Nanobody substitutions against a YscO family type III secretion protein: questions and worked answers

The target is the YscO family type III secretion system apparatus protein from Sutterellaceae.

Target sequence: MPETYPLDALLFVRGFREEAAKRRVTSAQFALKQANEKVQVTQAQLEAWRLWREEETERRYQSLLGKPTRIEAINRFNADLGRMAQDELVKLAAVEEAKAALLEAENRLATAKDDVRKTRKETAKIETHKAIWSEESKKEAERAEELEFEDFIPLKPVDDES

Starting nanobody, numbered sequentially from its first residue: QVQLVESGGGLVQAGDSLRLSCAASGRTLSGYLMGWFRQALGKEREFVAVIFWSVGITYYTDSVKGRFTISRDNAKNTVYLQMNSLKPEDTAVYYCARARAFDIDYYSNPENYDYWGQGTQVTVSS

In silico complex, binder last:
Amino acid sequence: MPETYPLDALLFVRGFREEAAKRRVTSAQFALKQANEKVQVTQAQLEAWRLWREEETERRYQSLLGKPTRIEAINRFNADLGRMAQDELVKLAAVEEAKAALLEAENRLATAKDDVRKTRKETAKIETHKAIWSEESKKEAERAEELEFEDFIPLKPVDDES
Amino acid sequence: QVQLVESGGGLVQAGDSLRLSCAASGRTLSGYLMGWFRQALGKEREFVAVIFWSVGITYYTDSVKGRFTISRDNAKNTVYLQMNSLKPEDTAVYYCARARAFDIDYYSNPENYDYWGQGTQVTVSS
């Protein structure tokens, strides 16, 4: 009776690849969670910036109205408005960058899940072949055992099966 | 000038609840985040919970998730920390802190916060 399945080394390699694919899914799920949080945080920061900017602009404007105002103070106010508009563009870009990273994390998870499916199929092919091989090996061992019992019992001509 | 005043601390038994309050004076909080930190004797100040004021998004350290809830009352300029199912490990001085939401790298890093309350003691006995 054969002691080992001839393709056990291949089955081990396929099982190793399947387990590695499963670990990649776990890693991709964690990365997706982090990317989702980053989108939420950057969006909250942009909204917080817009609200702060509106209030700060009004506060500075009211400060100008409450005092004798020189042209240089007005010029500084206008320059600060321009700076705040540029700062908002930076925060908008950060939101879009986070959204792009979220989409990439989603794609990586989808790819990792597909890899699990594919490696599972490849492992299953070898497992099926092993199951068939094992059943045939069991039948051969049962036939060999029957021939031994037949030799101990007086019977008709010897069976030439093996 | 901004002042943060904590209240609601005290001595309670394990399993009890407490609600901490932090009243903020000064300008409105829209554009800010408010956090709760705690410091046990002989340990570093650690993050507990945060709320982004304008959107209401909250985050918690893992050890308090499901037990603690941070919330806000916009009309009172006040942030709350509802602490349920208290454990002796929650014993610490609890600090309220504020930062501009758009200026931070990480909401859990105490170095990002510009204004701090004086703290309120929470003691949980077994």

Every structure and every outcome here is computed; no laboratory binding measurement stands behind any of them.

The first template is the starting nanobody itself. Tyr106 lies in CDR3, and Y106S replaces its large aromatic side chain with a small polar one. What does this substitution do?

Prediction: Y106S is predicted to boost binding, so Ser106 is carried into the template. The contacts do not say why. Neither Tyr106 before the change nor Ser106 after it holds a steady contact with the target.

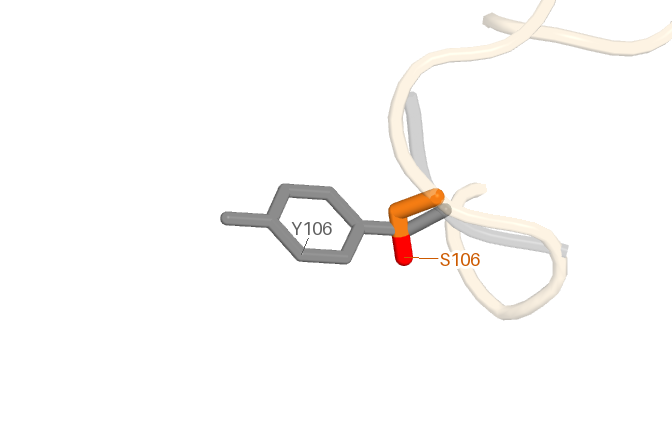
Close-up of Y106S, old side chain gray and new one orange, with no target residue near enough to be drawn. In every panel, a dashed line is a polar contact in that particular model; a bond that most other predictions lack is treated as absent in the text.

Now three substitutions arrive together: F52W and Y59I in CDR2, and F102N in CDR3. One aromatic ring is enlarged, and two others give way to a branched aliphatic chain and a small polar amide. How does the variant compare with the template?

Prediction: the combination is predicted to diminish binding greatly, and the template stays as it was. Trp52 keeps the contact of Phe52 with the target's Ala44 and adds Val41. Ile59 still touches Gln40, but it loses Tyr59's hydrogen bond there and its contacts with Glu37 and Val41. Phe102 had rested against Ala48, Trp49, Trp52 and Lys91; Asn102 only grazes Gln45 and Lys91. Ile104 also loses its backbone hydrogen bond to Gln45. A small polar amide probably cannot replace an aromatic ring among those residues, though the three effects are not separated.

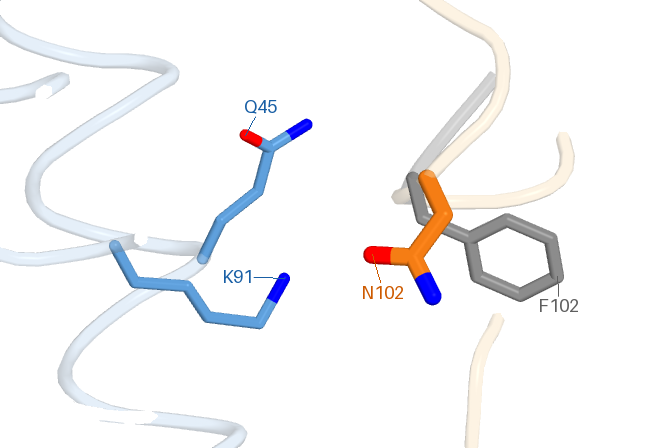
Close-up of F102N, the old binder laid onto the new pose, with target residues Gln45 and Lys91.

Consider G31E in CDR1, Y59K in CDR2 and A101M in CDR3. The variant gains an acid, a base and a long nonpolar side chain. Is the set favorable?

Prediction: it is computed to be unfavorable, and the template is kept. Lys59 makes a salt bridge with the target's Glu37 and a hydrogen bond to Gln34, in place of Tyr59's contacts with Glu37, Gln40 and Val41. Met101 touches Ala44 and Gln45 but gives up the backbone hydrogen bond that Ala101 makes to Gln45. The binder shifts, and while Ile57 gains Glu37 and Val41, Phe52 loses Ala44 and Val55 loses Glu47. Glu31 sits close to the target's Glu55, where like charges likely repel. Which substitution costs most is not resolved.

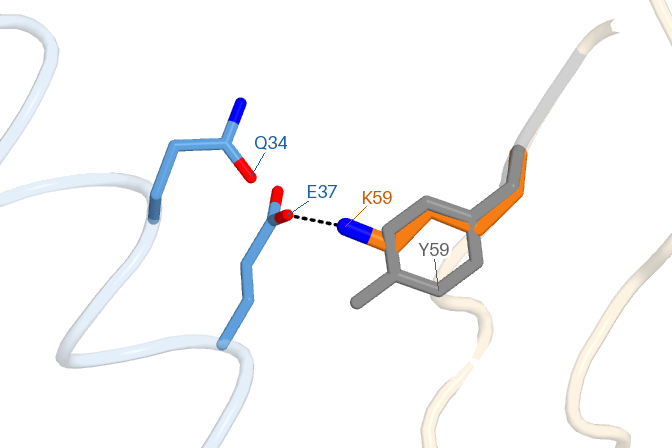
Close-up of Y59K, the old binder laid onto the new pose, with target residues Gln34 and Glu37.

The next variant carries S30A in CDR1, S54Y in CDR2 and I104L in CDR3: a lost hydroxyl, a much larger aromatic side chain, and a swap between two aliphatic residues of equal size. What follows?

Prediction: together they are predicted to diminish binding by a wide margin, so none is adopted. In the template, Ser30 touches the target's Leu51 and hydrogen-bonds to Glu55, Ser54 lightly meets Glu47, Ala48 and Leu51, and the backbone of Ile104 hydrogen-bonds to Gln45. The model finds no placement of the variant that it trusts, so the new contacts cannot be read. The bulk of Tyr54 may be part of the difficulty, but nothing here isolates it.

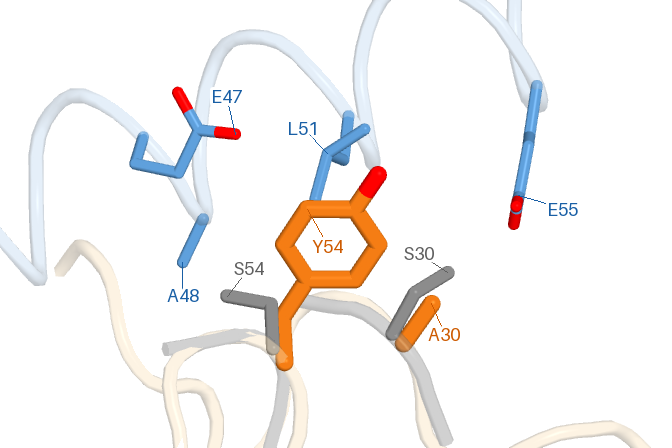
Close-up of S54Y and S30A, the variant laid onto the earlier design's pose, with target residues Glu47, Ala48, Leu51 and Glu55.

Ala101 sits in CDR3. A101T, tried alone, adds a hydroxyl and a little bulk. Does the template gain from it?

Prediction: the single substitution is computed to be unfavorable, and Ala101 remains. Its backbone hydrogen bond to the target's Gln45 disappears, and Thr101 lies against Trp49 and Trp52 instead. The binder shifts: Arg27 gains Glu55, and Tyr32 touches Leu51 and hydrogen-bonds to its backbone. In exchange, Val55 loses Glu47, and Phe102 loses Trp49 and Lys91. The new contacts apparently do not repay the old ones.

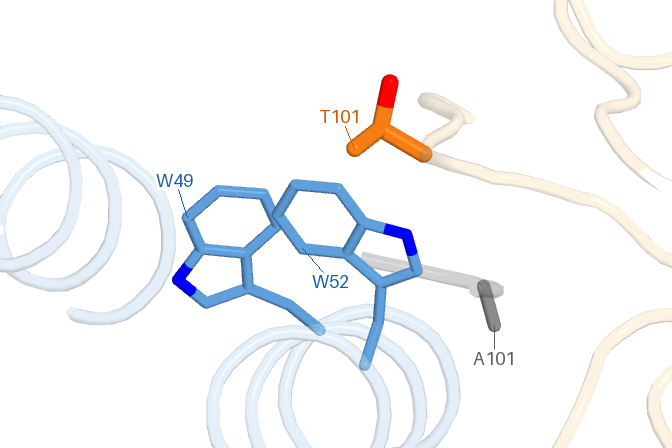
Close-up of A101T, the old binder laid onto the new pose, with target residues Trp49 and Trp52.

A101T can also be tried in company, with L29F in CDR1 and D103E in CDR3. The first partner swaps an aliphatic side chain for an aromatic one; the second lengthens an acid. What does the trio do to the same template?

Prediction: this variant is predicted to boost binding, and all three substitutions enter the template. Thr101 now keeps the backbone hydrogen bond to the target's Gln45 that it lost when introduced alone. Positions 29 and 103 have no steady target contact before or after. One or both partners presumably help the loop tolerate threonine, but the contacts do not show how, and neither partner is tested by itself.

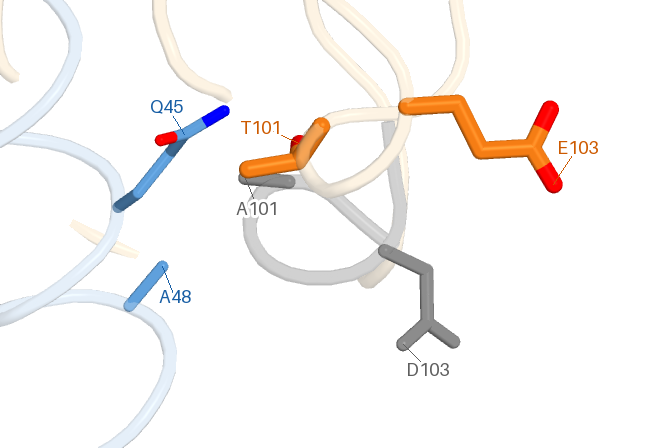
Close-up of A101T and D103E, with target residues Gln45 and Ala48.

With that template, take S54L and V55A in CDR2 together with F102L in CDR3. One side chain grows and turns nonpolar, one shrinks, and one loses its aromatic ring. Where does this lead?

Prediction: the set is computed to be strongly unfavorable, and the template stands. Leu54 gains contact with the target's Leu51 and Trp52. Ala55, however, keeps only Glu47 of the trio Glu47, Ala48 and Leu51 that Val55 touches. Leu102 keeps Gln45 but loses Ala48, Trp49 and Lys91. The smaller side chains at 55 and 102 likely leave the surface less well covered, though their shares of the loss cannot be divided.

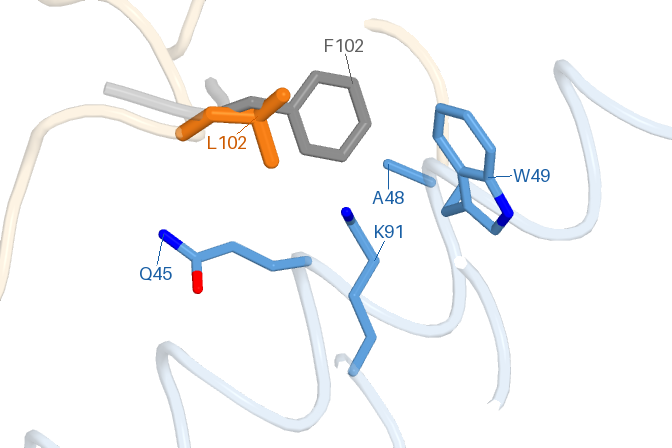
Close-up of F102L, with target residues Gln45, Ala48, Trp49 and Lys91.

Three substitutions touch CDR2 and CDR3 next: I57T, Y59F and Y107W. An aliphatic side chain becomes smaller and polar, a tyrosine loses its hydroxyl, and another tyrosine becomes the larger tryptophan. Better or worse?

Prediction: the variant is predicted to diminish binding, and the template is unchanged. Thr57 holds none of Ile57's contacts with the target's Ala44 and Glu47. Phe59 still lies on Gln40 but cannot make Tyr59's side-chain hydrogen bond to that residue's backbone. Trp107 keeps its backbone hydrogen bond to Glu37 and its contacts with Glu37 and Val41, yet loses Gln40 entirely. Val55 also loses Leu51. Missing hydroxyls plausibly contribute, but the loss belongs to the group.

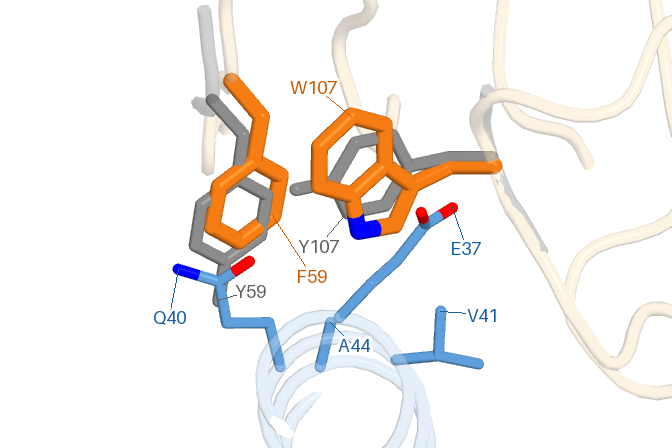
Close-up of Y107W and Y59F, with target residues Glu37, Gln40, Val41 and Ala44.

Suppose the template takes F52Y in CDR2 with I104L and Y107R in CDR3. A ring gains a hydroxyl, one aliphatic shape replaces another, and an aromatic side chain becomes a positively charged one. What is the result?

Prediction: binding is predicted to fall sharply, and nothing is carried forward. The template has Phe52 against the target's Ala44, Ile104 against Val41 with a backbone hydrogen bond to Gln45, and Tyr107 engaging Glu37, Gln40 and Val41. No trustworthy placement emerges for the variant, so its contacts remain unknown. Arg107 could in principle attract Glu37, but no such benefit is evident, and the cause of the loss cannot be assigned.

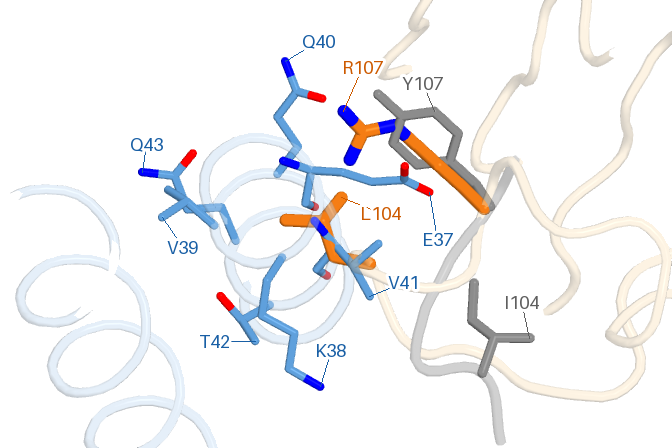
Close-up of Y107R and I104L, the variant laid onto the earlier design's pose, with target residues Glu37, Lys38, Val39, Gln40, Val41, Thr42 and Gln43.

Ser108 lies near the end of CDR3. S108V, on its own, exchanges a hydroxyl for a nonpolar branched side chain. How much does that matter?

Prediction: a great deal; S108V is computed to be strongly unfavorable, and Ser108 stays. Ser108 hydrogen-bonds to the target's Glu37 through its backbone and through a second hydrogen bond. Val108 makes no steady contact. The binder shifts, Phe52 loses Ala44, and Val55 loses Ala48 and Leu51. Valine has no hydroxyl to offer an acidic partner, which probably contributes.

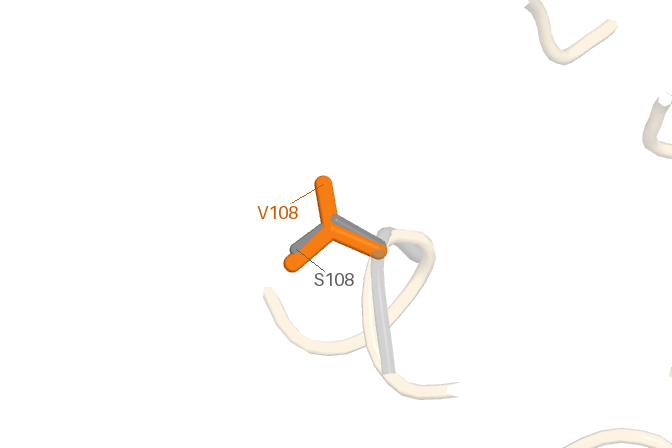
Close-up of S108V, the old binder laid onto the new pose, with no target residue near enough to be drawn.

Tyr107, also in CDR3, is now changed alone. Y107H replaces the phenol with a smaller, polar aromatic ring. Is histidine an adequate stand-in?

Prediction: Y107H is predicted to diminish binding greatly, and tyrosine is retained. Tyr107 lies against the target's Glu37, Gln40 and Val41, with a backbone hydrogen bond to Glu37 and another hydrogen bond to Gln40. His107 has no steady contact, and the whole binder is modelled in a different pose. The smaller ring evidently does not preserve this arrangement.

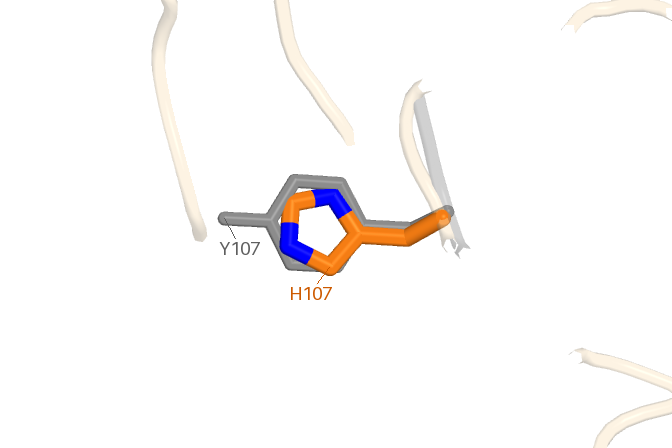
Close-up of Y107H, the old binder laid onto the new pose, with no target residue near enough to be drawn.

The template's Thr101 is the subject of T101L, a single CDR3 substitution that trades a small polar side chain for a larger nonpolar one. What happens?

Prediction: T101L is computed to be highly unfavorable, and Thr101 remains. Interestingly, Leu101 retains the backbone hydrogen bond to the target's Gln45 and adds side-chain contact with Ala44 and Gln45. The losses fall in CDR2: Val55 leaves Leu51, and Ile57 leaves both Ala44 and Glu47. The extra bulk may crowd out contacts that matter more.

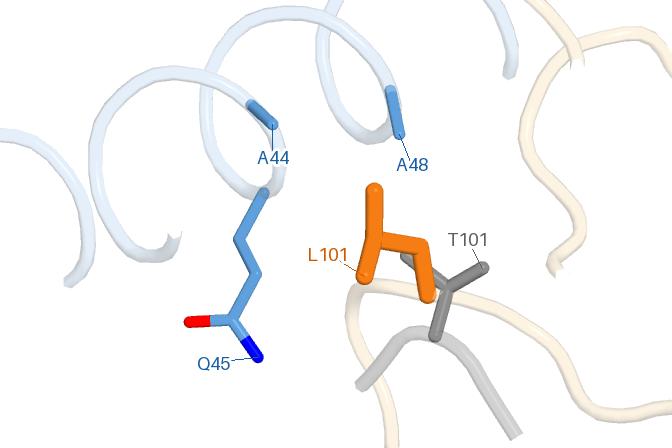
Close-up of T101L, with target residues Ala44, Gln45 and Ala48.

Back at position 107 in CDR3, Y107N puts a small polar amide where the aromatic side chain stands. Can it serve?

Prediction: binding is predicted to drop heavily with Y107N, and the template keeps Tyr107. Asn107 makes no steady contact, so the hydrogen bonds to the target's Glu37 and Gln40 and the packing around Val41 all go. An amide can form hydrogen bonds, but it is probably too small to fill tyrosine's place.

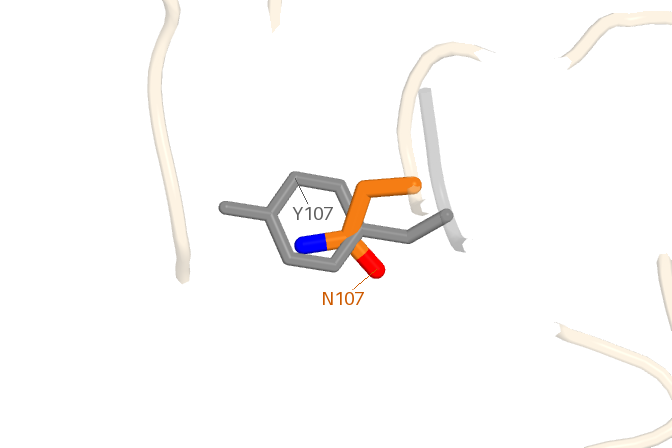
Close-up of Y107N, the old binder laid onto the new pose, with no target residue near enough to be drawn.

Tyr59 in CDR2 is also examined alone. Y59V removes both the ring and the hydroxyl, leaving a compact nonpolar side chain. What is the effect?

Prediction: Y59V is computed to be unfavorable, and Tyr59 is kept. Val59 still touches the target's Gln40 but, lacking a hydroxyl, cannot make the side-chain hydrogen bond to that residue's backbone. Nearby, Ile57 loses Glu47 and Tyr107 loses Gln40. The missing hydrogen bond likely accounts for part of the decline.

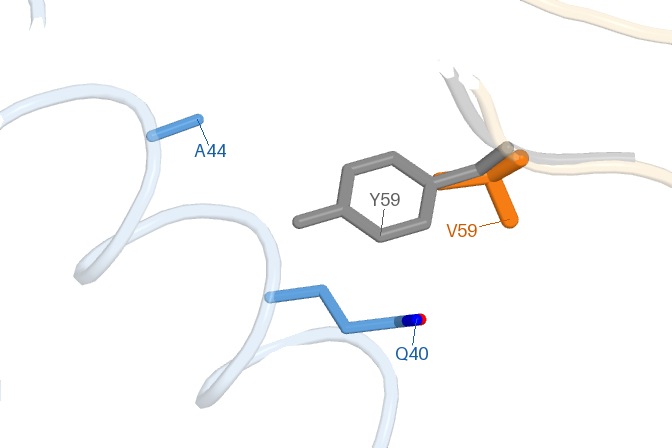
Close-up of Y59V, with target residues Gln40 and Ala44.

Finally, I57V in CDR2 joins S106P and Y107F in CDR3. An aliphatic side chain is trimmed, a serine becomes a rigid proline, and a tyrosine loses only its hydroxyl. Does the template improve?

Prediction: the trio is predicted to diminish binding greatly, and the template is retained. There, Ile57 touches the target's Ala44 and Glu47, Ser106 hydrogen-bonds to Glu37, and Tyr107 engages Glu37, Gln40 and Val41. The variant has no reliably modelled placement, so its contacts cannot be compared. Proline's rigidity and the lost hydroxyls are plausible contributors, but none is isolated.

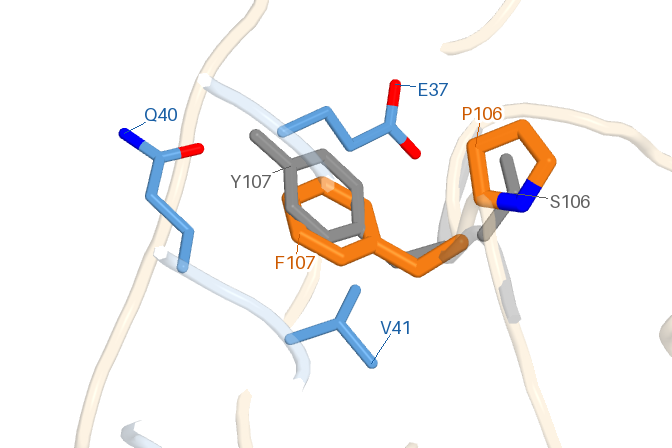
Close-up of Y107F and S106P, the variant laid onto the earlier design's pose, with target residues Glu37, Gln40 and Val41.

The best design is therefore the template that carries L29F, A101T, D103E and Y106S, and it is predicted to bind far better than the starting nanobody.

Final nanobody: QVQLVESGGGLVQAGDSLRLSCAASGRTFSGYLMGWFRQALGKEREFVAVIFWSVGITYYTDSVKGRFTISRDNAKNTVYLQMNSLKPEDTAVYYCARARTFEIDSYSNPENYDYWGQGTQVTVSS

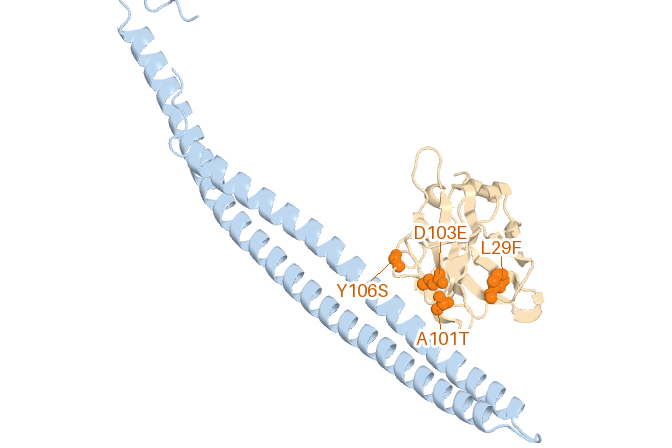
The whole final complex, target pale blue and binder pale orange, with the side chains that differ from the start as orange spheres.

What does this target want from a binder? The predictions favor a nanobody that covers a helical surface running from Glu37 through Gln40, Val41, Ala44, Gln45 and Ala48, with Trp49, Leu51 and Lys91 at its edges.

In CDR3, position 107 favors tyrosine, whose ring and hydroxyl suit a mixed patch of Glu37, Gln40 and Val41. Histidine and asparagine each fail there alone, while tryptophan, arginine and phenylalanine appear only in losing combinations. Position 108 favors serine beside Glu37; valine is the only alternative tried. Serine at 106 is preferred to tyrosine, and in the final model it too reaches Glu37. Position 101 favors a small side chain that leaves the backbone free to meet Gln45. Threonine helps only alongside L29F and D103E, and leucine is costly. Phenylalanine at 102 and isoleucine at 104 look worth keeping, though their replacements were never tested alone.

In CDR2, position 59 favors tyrosine, which can both cover Gln40 and hydrogen-bond to its backbone. Phe52, Val55 and Ile57 supply nonpolar contact around Ala44, Glu47, Ala48 and Leu51; the evidence for each comes only from grouped substitutions.

The predictions advise against shrinking or removing the central tyrosines, against extra bulk at 101, and against giving up the serine at 108. More tentatively, they caution against an added acid near Glu55. A new contact is no guarantee of a gain, since several variants add contacts and are still predicted to bind less well.